User: How can a helical binder cover a surface where greasy side chains lie among charged groups and backbone that needs hydrogen bonds? The target is a DUF4369 domain-containing protein from Alloprevotella, and the minibinder has 67 residues.

Target sequence: MRVFTTLLLLLISHSINAQQPFKGKFYSKSNHITLVLDLYESSIEVPGYSFLGKMNGYMKGNSSGDLYGVWLIVTHKVQANKATLRFVNDIGADTQEVEFTINSDGTYSYKAIGKNFIKKAIGRRLESIPALLKFELIGD

Starting binder: SNSAKEREKRRQRKLIRAIIKELTDNYIEKVEDILKNKEGKARELIEKELKAFLKKVDKFQKAEAGL

Predicted starting complex, target first:
Amino acid sequence: MRVFTTLLLLLISHSINAQQPFKGKFYSKSNHITLVLDLYESSIEVPGYSFLGKMNGYMKGNSSGDLYGVWLIVTHKVQANKATLRFVNDIGADTQEVEFTINSDGTYSYKAIGKNFIKKAIGRRLESIPALLKFELIGD
Amino acid sequence: SNSAKEREKRRQRKLIRAIIKELTDNYIEKVEDILKNKEGKARELIEKELKAFLKKVDKFQKAEAGL
């Protein structure tokens, strides 16, 4: 019984961050894209954009070949296990609506809504990133 | 260089203004949705959204002024 009680407490401790499931650093391994967010308060300092003050989050790639530019969260709405995010790119030319949804296995599904304006640089060209991505929480 | 700094300030102002535009568009959408539902609480809900919107705009207007 004591071993099972200890294992249960470890499992409960492992899930404590789920109290604020839309706060943290998220990573798409297959696309090399990082999404940093806090949808409960504007706590996120965006690297290179300190003049904006603290924001609800941002998204960027490891390189322009993964995601071109920096996309800033401007508005959001949380409904149960789904967050609807609206991004503005760092040039201020484009916006993107995204649904960010918690899956039953603890991963997060990303779905671009409508036309997909978020691009990656392939040589001299810009191509859309996939409209559907999967993220894993990697830090707080 | 001074001209590089001025180009960067113009880019920063453009970004701030785009953020304010998206906040404004979002507020308008919320007001329209509240009015379509015609709930007895429409005025209260719109006032709440107006306060939140103005607080965010003030933040970014101050950021622009600091450039």

Reply: It has to bury nonpolar surface without stranding polar groups away from water. Its first helix runs from the target's Phe51 and Leu52 to the strands bearing Val74, Arg86 and Val88, while its second helix lies by the target's Leu52, Lys54 and Met55. All structures and outcomes here are computed rather than measured. Each variant is compared with the parent sequence, meaning the best design so far.

User: Does A18P leave binding intact?

Reply: No, it is predicted to impair binding. The binder's Ala18, in the first helix, rests against Gly92 in a target loop. Proline meets the target's Ala93 instead, and contacts with its Val88 and Phe51 appear elsewhere. Proline lacks the amide hydrogen that a helix uses for bonding, so backbone strain may outweigh those additions. Alanine stays.

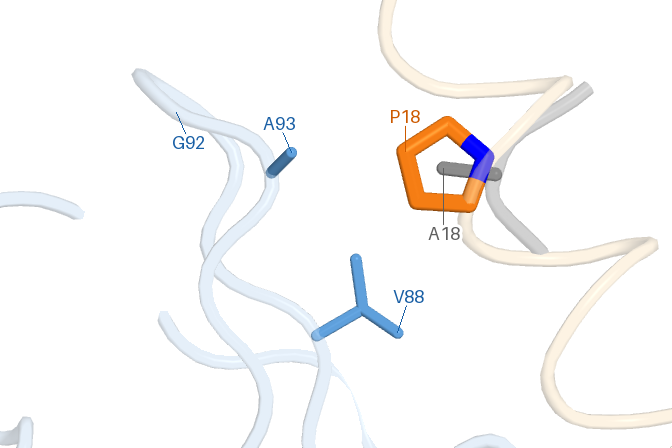
A18P near target Val88, Gly92 and Ala93, with the old side chain gray, the new one orange and target residues blue. Only one of the repeated predictions is pictured each time, with dashes for its possible hydrogen bonds; the text counts only contacts that most of the models share.

User: Does I16Y bring about stronger binding than the parent sequence has?

Reply: No, predicted binding weakens. Ile16, on the binder's first helix, touches the target's Phe51. Tyrosine keeps that contact, hydrogen bonds to the same residue's backbone and reaches target Leu52. However, the binder's Ile19 and Phe60 both lose Leu52, and its Leu67 loses Phe51. Despite some gains elsewhere, the large ring seems to fit at its neighbours' expense.

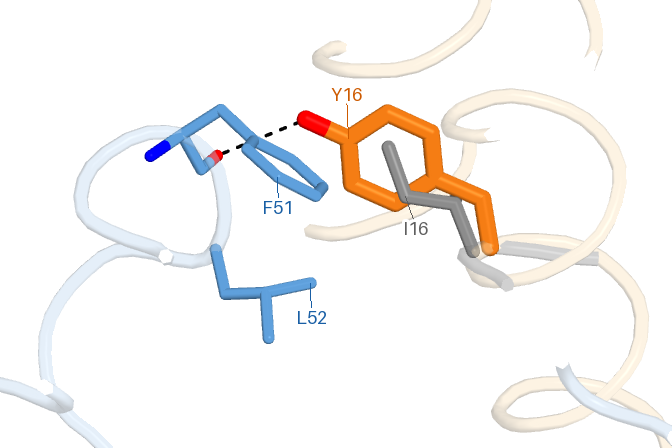
I16Y beside target Phe51 and Leu52.

User: Is the I16V variant a stronger or weaker binder?

Reply: Neither, it is predicted to be about on par. Valine, branched like isoleucine but smaller, still meets the target's Phe51. The binder's Arg11 gains hydrogen bonds to target Tyr49 and Asp90, and a contact with target Ala93 replaces one with Gly92. A compact hydrophobic group appears sufficient here, and the parent sequence keeps Ile16.

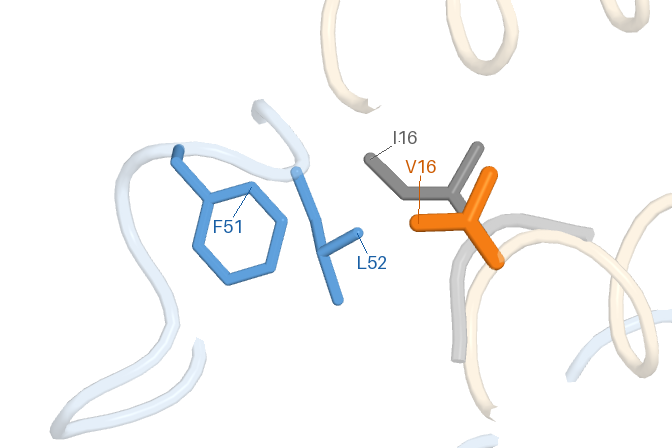
I16V with target Phe51 and Leu52.

User: Does F60D make the association less stable?

Reply: Yes, the modelled association becomes far less stable. Phe60, on the binder's second helix, lies against the target's Leu52 and Met55. Aspartate finds no lasting partner, and the binder also loses Lys59's hydrogen bond and Leu67's contact with target Phe51. A short, charged side chain probably cannot cover this greasy patch, which loosens the surrounding interface.

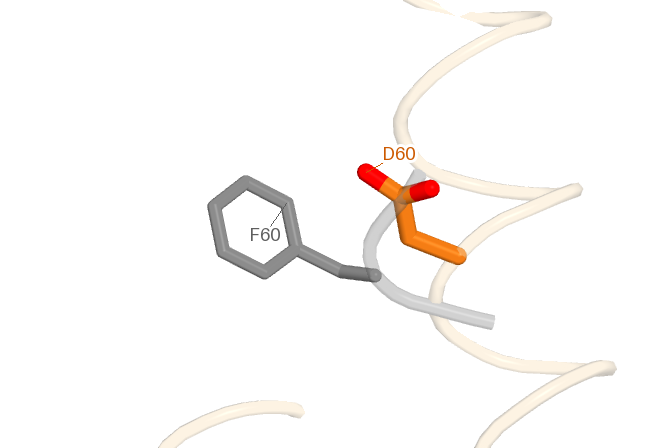
F60D, with the old binder laid onto the new pose and no target residue near enough to draw.

User: Would you expect E39P to destabilise the complex?

Reply: No, the complex is predicted to be greatly stabilised. Position 39 sits in a binder loop, where neither glutamate nor proline keeps contact with the target, so contacts do not explain the gain. Proline restricts the backbone and might help hold the helices in their binding arrangement. E39P joins the parent sequence.

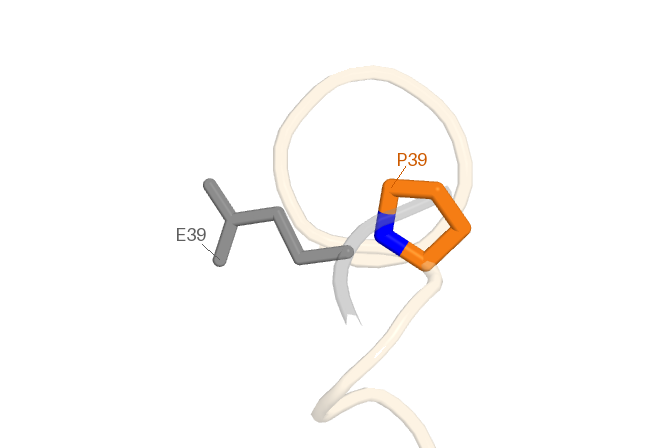
E39P, with no target residue close enough to show.

User: Would the binder bind better or worse after E22L?

Reply: Better, according to the prediction. Glu22, on the binder's first helix, forms a salt bridge with the target's Arg86 while lying against its Val74 and Val88. Leucine gives up the charge pairing but touches all of these and target Thr95, while the binder's Asn26 picks up a hydrogen bond to Arg86. The valines likely suit a hydrocarbon better than a carboxylate, which is costly to take out of water. E22L is carried forward.

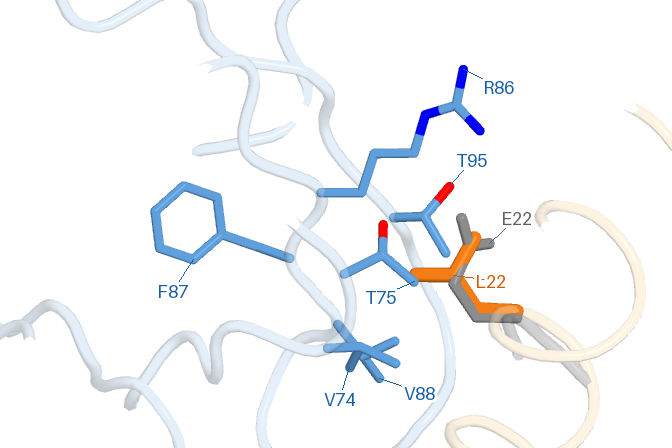
E22L among target Val74, Arg86, Val88 and Thr95.

User: Does L22I leave binding intact?

Reply: Yes, predicted binding is essentially untouched. Isoleucine covers the same target strand residues as leucine, although the bond from binder Asn26 to target Arg86 disappears. Nonpolar bulk seems to matter more here than where the side chain branches. Leucine remains.

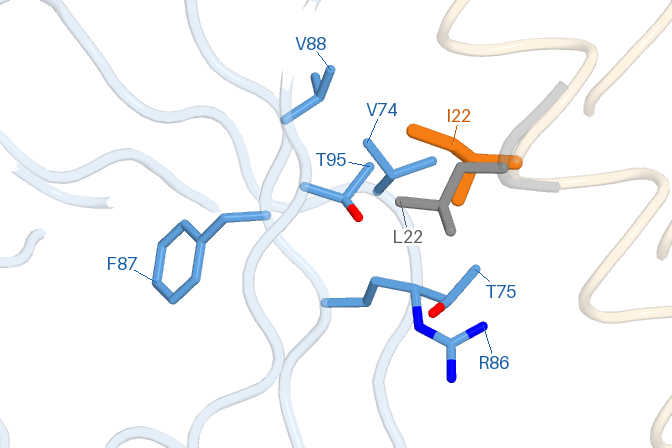
L22I facing target Val74, Arg86, Val88 and Thr95.

User: Does F60M bring about stronger binding?

Reply: No, computed binding matches that of the parent sequence, which keeps Phe60. Methionine holds on to the target's Leu52 but lets go of its Met55. Set beside the aspartate result, this suggests that the position needs a sizeable hydrophobic group, though not necessarily a ring.

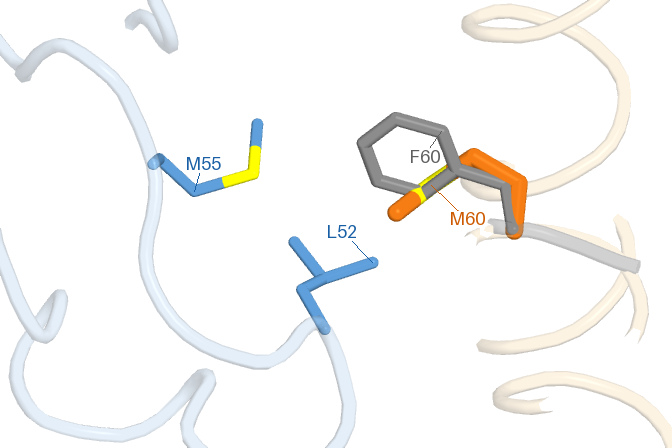
F60M next to target Leu52 and Met55.

User: Is the I19V variant stronger or weaker than the parent sequence?

Reply: Neither, its predicted binding is about level. Ile19, on the binder's first helix, spans the target's Leu52 and Val74. The shorter valine reaches only Val74, and binder Leu22 slips away from target Val88. The remaining nonpolar surface apparently suffices, but with no gain, isoleucine stays.

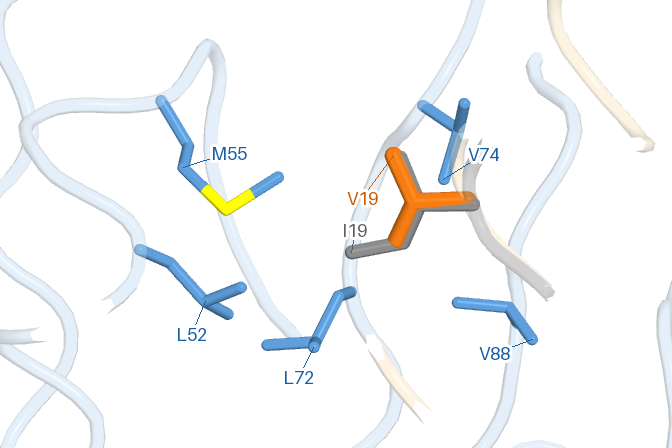
I19V amid target Leu52, Met55, Leu72, Val74 and Val88.

User: Does Y27F make the association less stable?

Reply: No, modelled stability is about the same. The binder's Tyr27 is on the first helix but has no persistent contact with the target, and neither does phenylalanine. The hydroxyl that this mutation removes seems to contribute little. The parent sequence is unchanged.

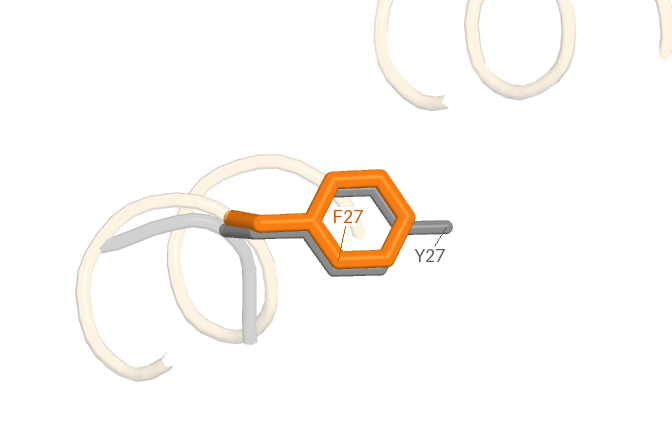
Y27F, with no target residue within drawing range.

User: Would you expect N26D to destabilise the complex?

Reply: No, its stability is expected to stay about the same. Asn26, on the binder's first helix, touches the target's Thr75 and hydrogen bonds to its Arg86. Aspartate adds a hydrogen bond to Thr75 and forms a salt bridge with Arg86. The cost of stripping water from a charge may cancel the benefit, and asparagine is retained.

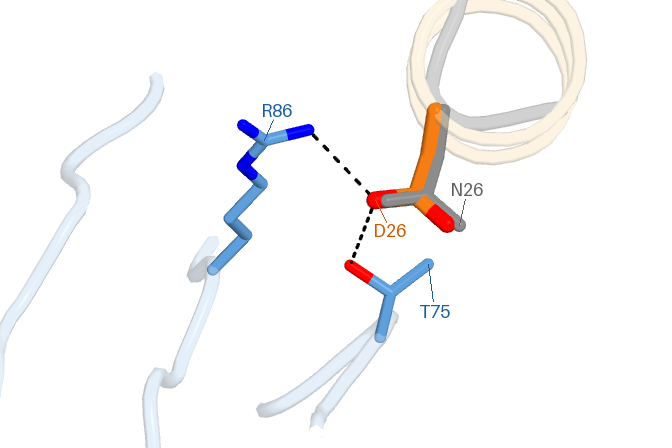
N26D alongside target Thr75 and Arg86.

User: Would the binder bind better or worse after K59R?

Reply: Neither, predicted binding is similar. Lys59, on the binder's second helix, donates a hydrogen bond to the backbone of target Lys54. Arginine keeps it and also bonds to the backbone of target Leu52. Water competes for such groups, which may be why the addition brings no clear advantage. Lysine stays.

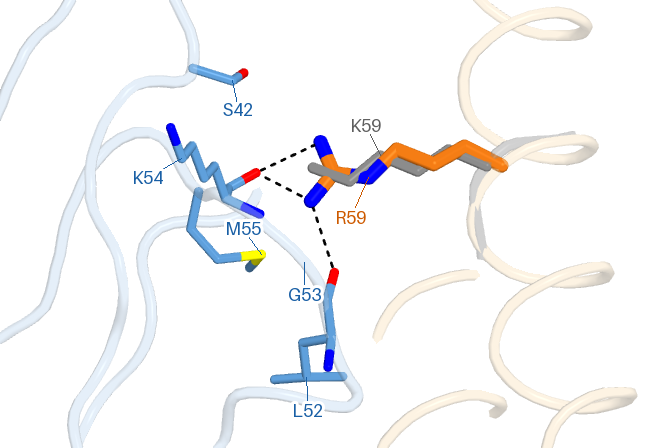
K59R near target Leu52, Gly53, Lys54 and Met55.

User: Does N26T leave binding intact?

Reply: Yes, it is essentially unchanged in the prediction. Like asparagine, threonine sits against the target's Thr75 and hydrogen bonds to its Arg86. Several small polar side chains thus seem able to fill this role, and the parent sequence keeps Asn26.

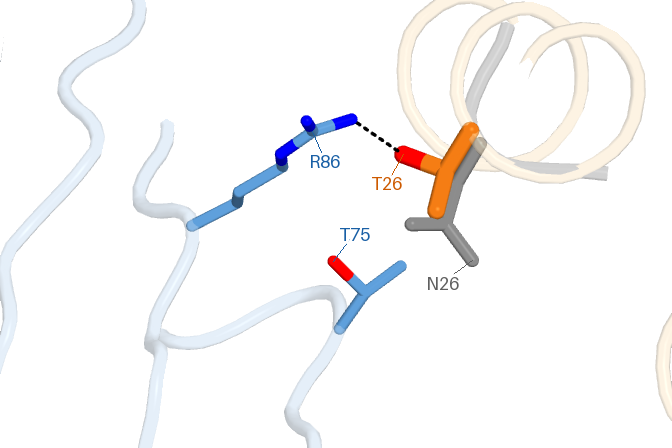
N26T beside target Thr75 and Arg86.

User: Does Q12F bring about stronger binding?

Reply: No, modelled binding matches that of the parent sequence. Gln12, on the binder's first helix, leans on the target's Phe51. Phenylalanine also reaches target Tyr49, and the binder's Arg11 gains hydrogen bonds to Tyr49 and the backbone of target Asp90, along with a contact to target Ile91. The contacts do not explain why this yields no improvement. Glutamine remains.

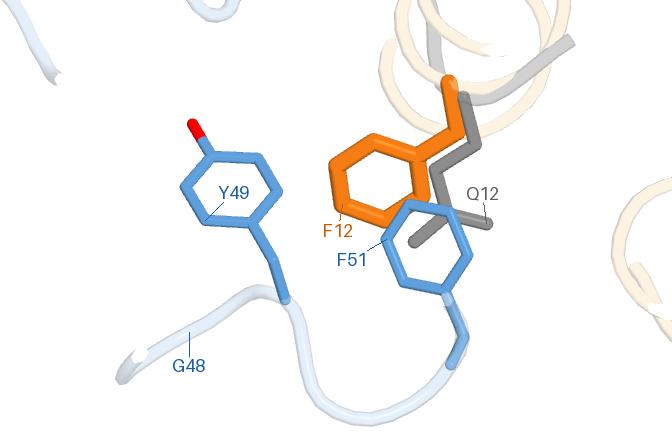
Q12F with target Gly48, Tyr49 and Phe51.

User: Is the L15K variant a stronger or weaker binder?

Reply: Much weaker, by prediction. Leu15, on the binder's first helix, nestles among the target's Tyr49, Leu72 and Asp90. Lysine still touches Tyr49 and Asp90 and bonds to the latter's backbone, but it loses Leu72. The binder's Ala18 and Phe60 also part from target Gly92 and Leu52, respectively. A hydrogen bond probably cannot repay placing a charge in this largely nonpolar spot, so leucine is kept.

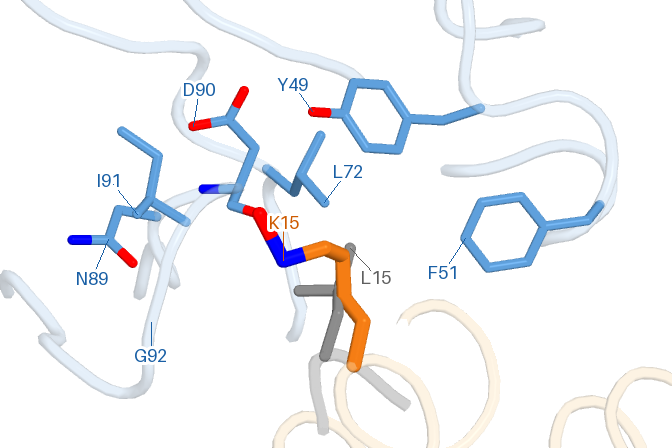
L15K among target Tyr49, Leu72, Asp90 and Gly92.

User: Does F60Y make the association less stable?

Reply: No, computed stability is about the same. Like methionine, tyrosine maintains contact with the target's Leu52 and loses Met55. Its ring presumably supplies the nonpolar surface that aspartate lacks, while the hydroxyl brings no evident benefit. The binder keeps Phe60.

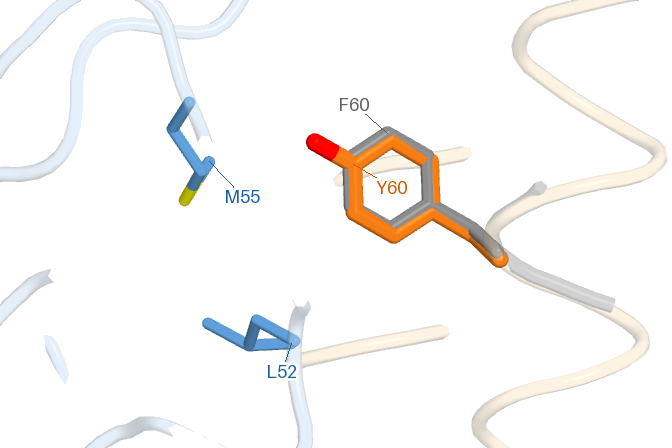
F60Y against target Leu52 and Met55.

User: Which design ranks best overall?

Reply: The E39P/E22L variant does. It is predicted to bind far better than the starting design, and its interface is modelled with confidence. In that structure, the binder's Glu29 also forms a salt bridge with the target's Arg86.

Final binder: SNSAKEREKRRQRKLIRAIIKLLTDNYIEKVEDILKNKPGKARELIEKELKAFLKKVDKFQKAEAGL

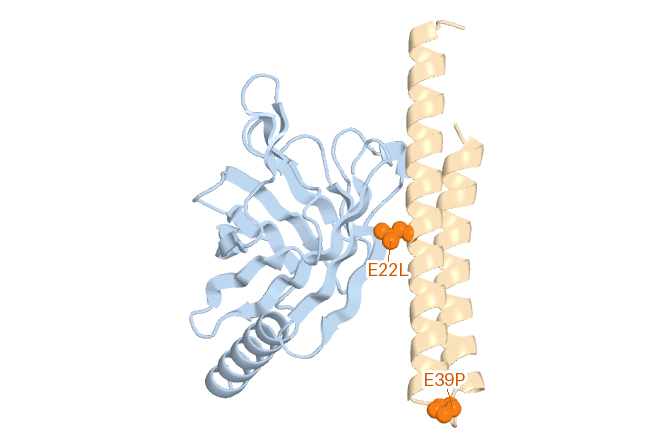
The whole final complex, with the target pale blue, the binder pale orange and the E39P/E22L side chains as orange spheres.

User: What does this target want from a binder?

Reply: The predictions favor a hydrophobic face with polar residues along its border. On the binder's first helix, that means leucine at 15 against target Tyr49 and Leu72, and leucine or isoleucine at 22 over target Val74 and Val88. Isoleucine or valine serves at 16 and 19, facing target Phe51 and Val74, respectively. On the second helix, position 60 calls for a large side chain with nonpolar surface to cover target Leu52, and phenylalanine, methionine and tyrosine fare alike.

The border is more permissive. Binder position 26 accepts asparagine, aspartate or threonine beside target Arg86, position 59 accepts lysine or arginine against the target backbone, and position 12 accepts glutamine or phenylalanine. Extra hydrogen bonds or salt bridges there bring no clear predicted gain.

The predictions disfavor charge in place of the binder's hydrophobic anchors, as with lysine at 15 or aspartate at 60, and also a bulky tyrosine at 16. Proline depends on its setting: it is disfavored inside the helix at 18 and strongly favored in the loop at 39, away from the target.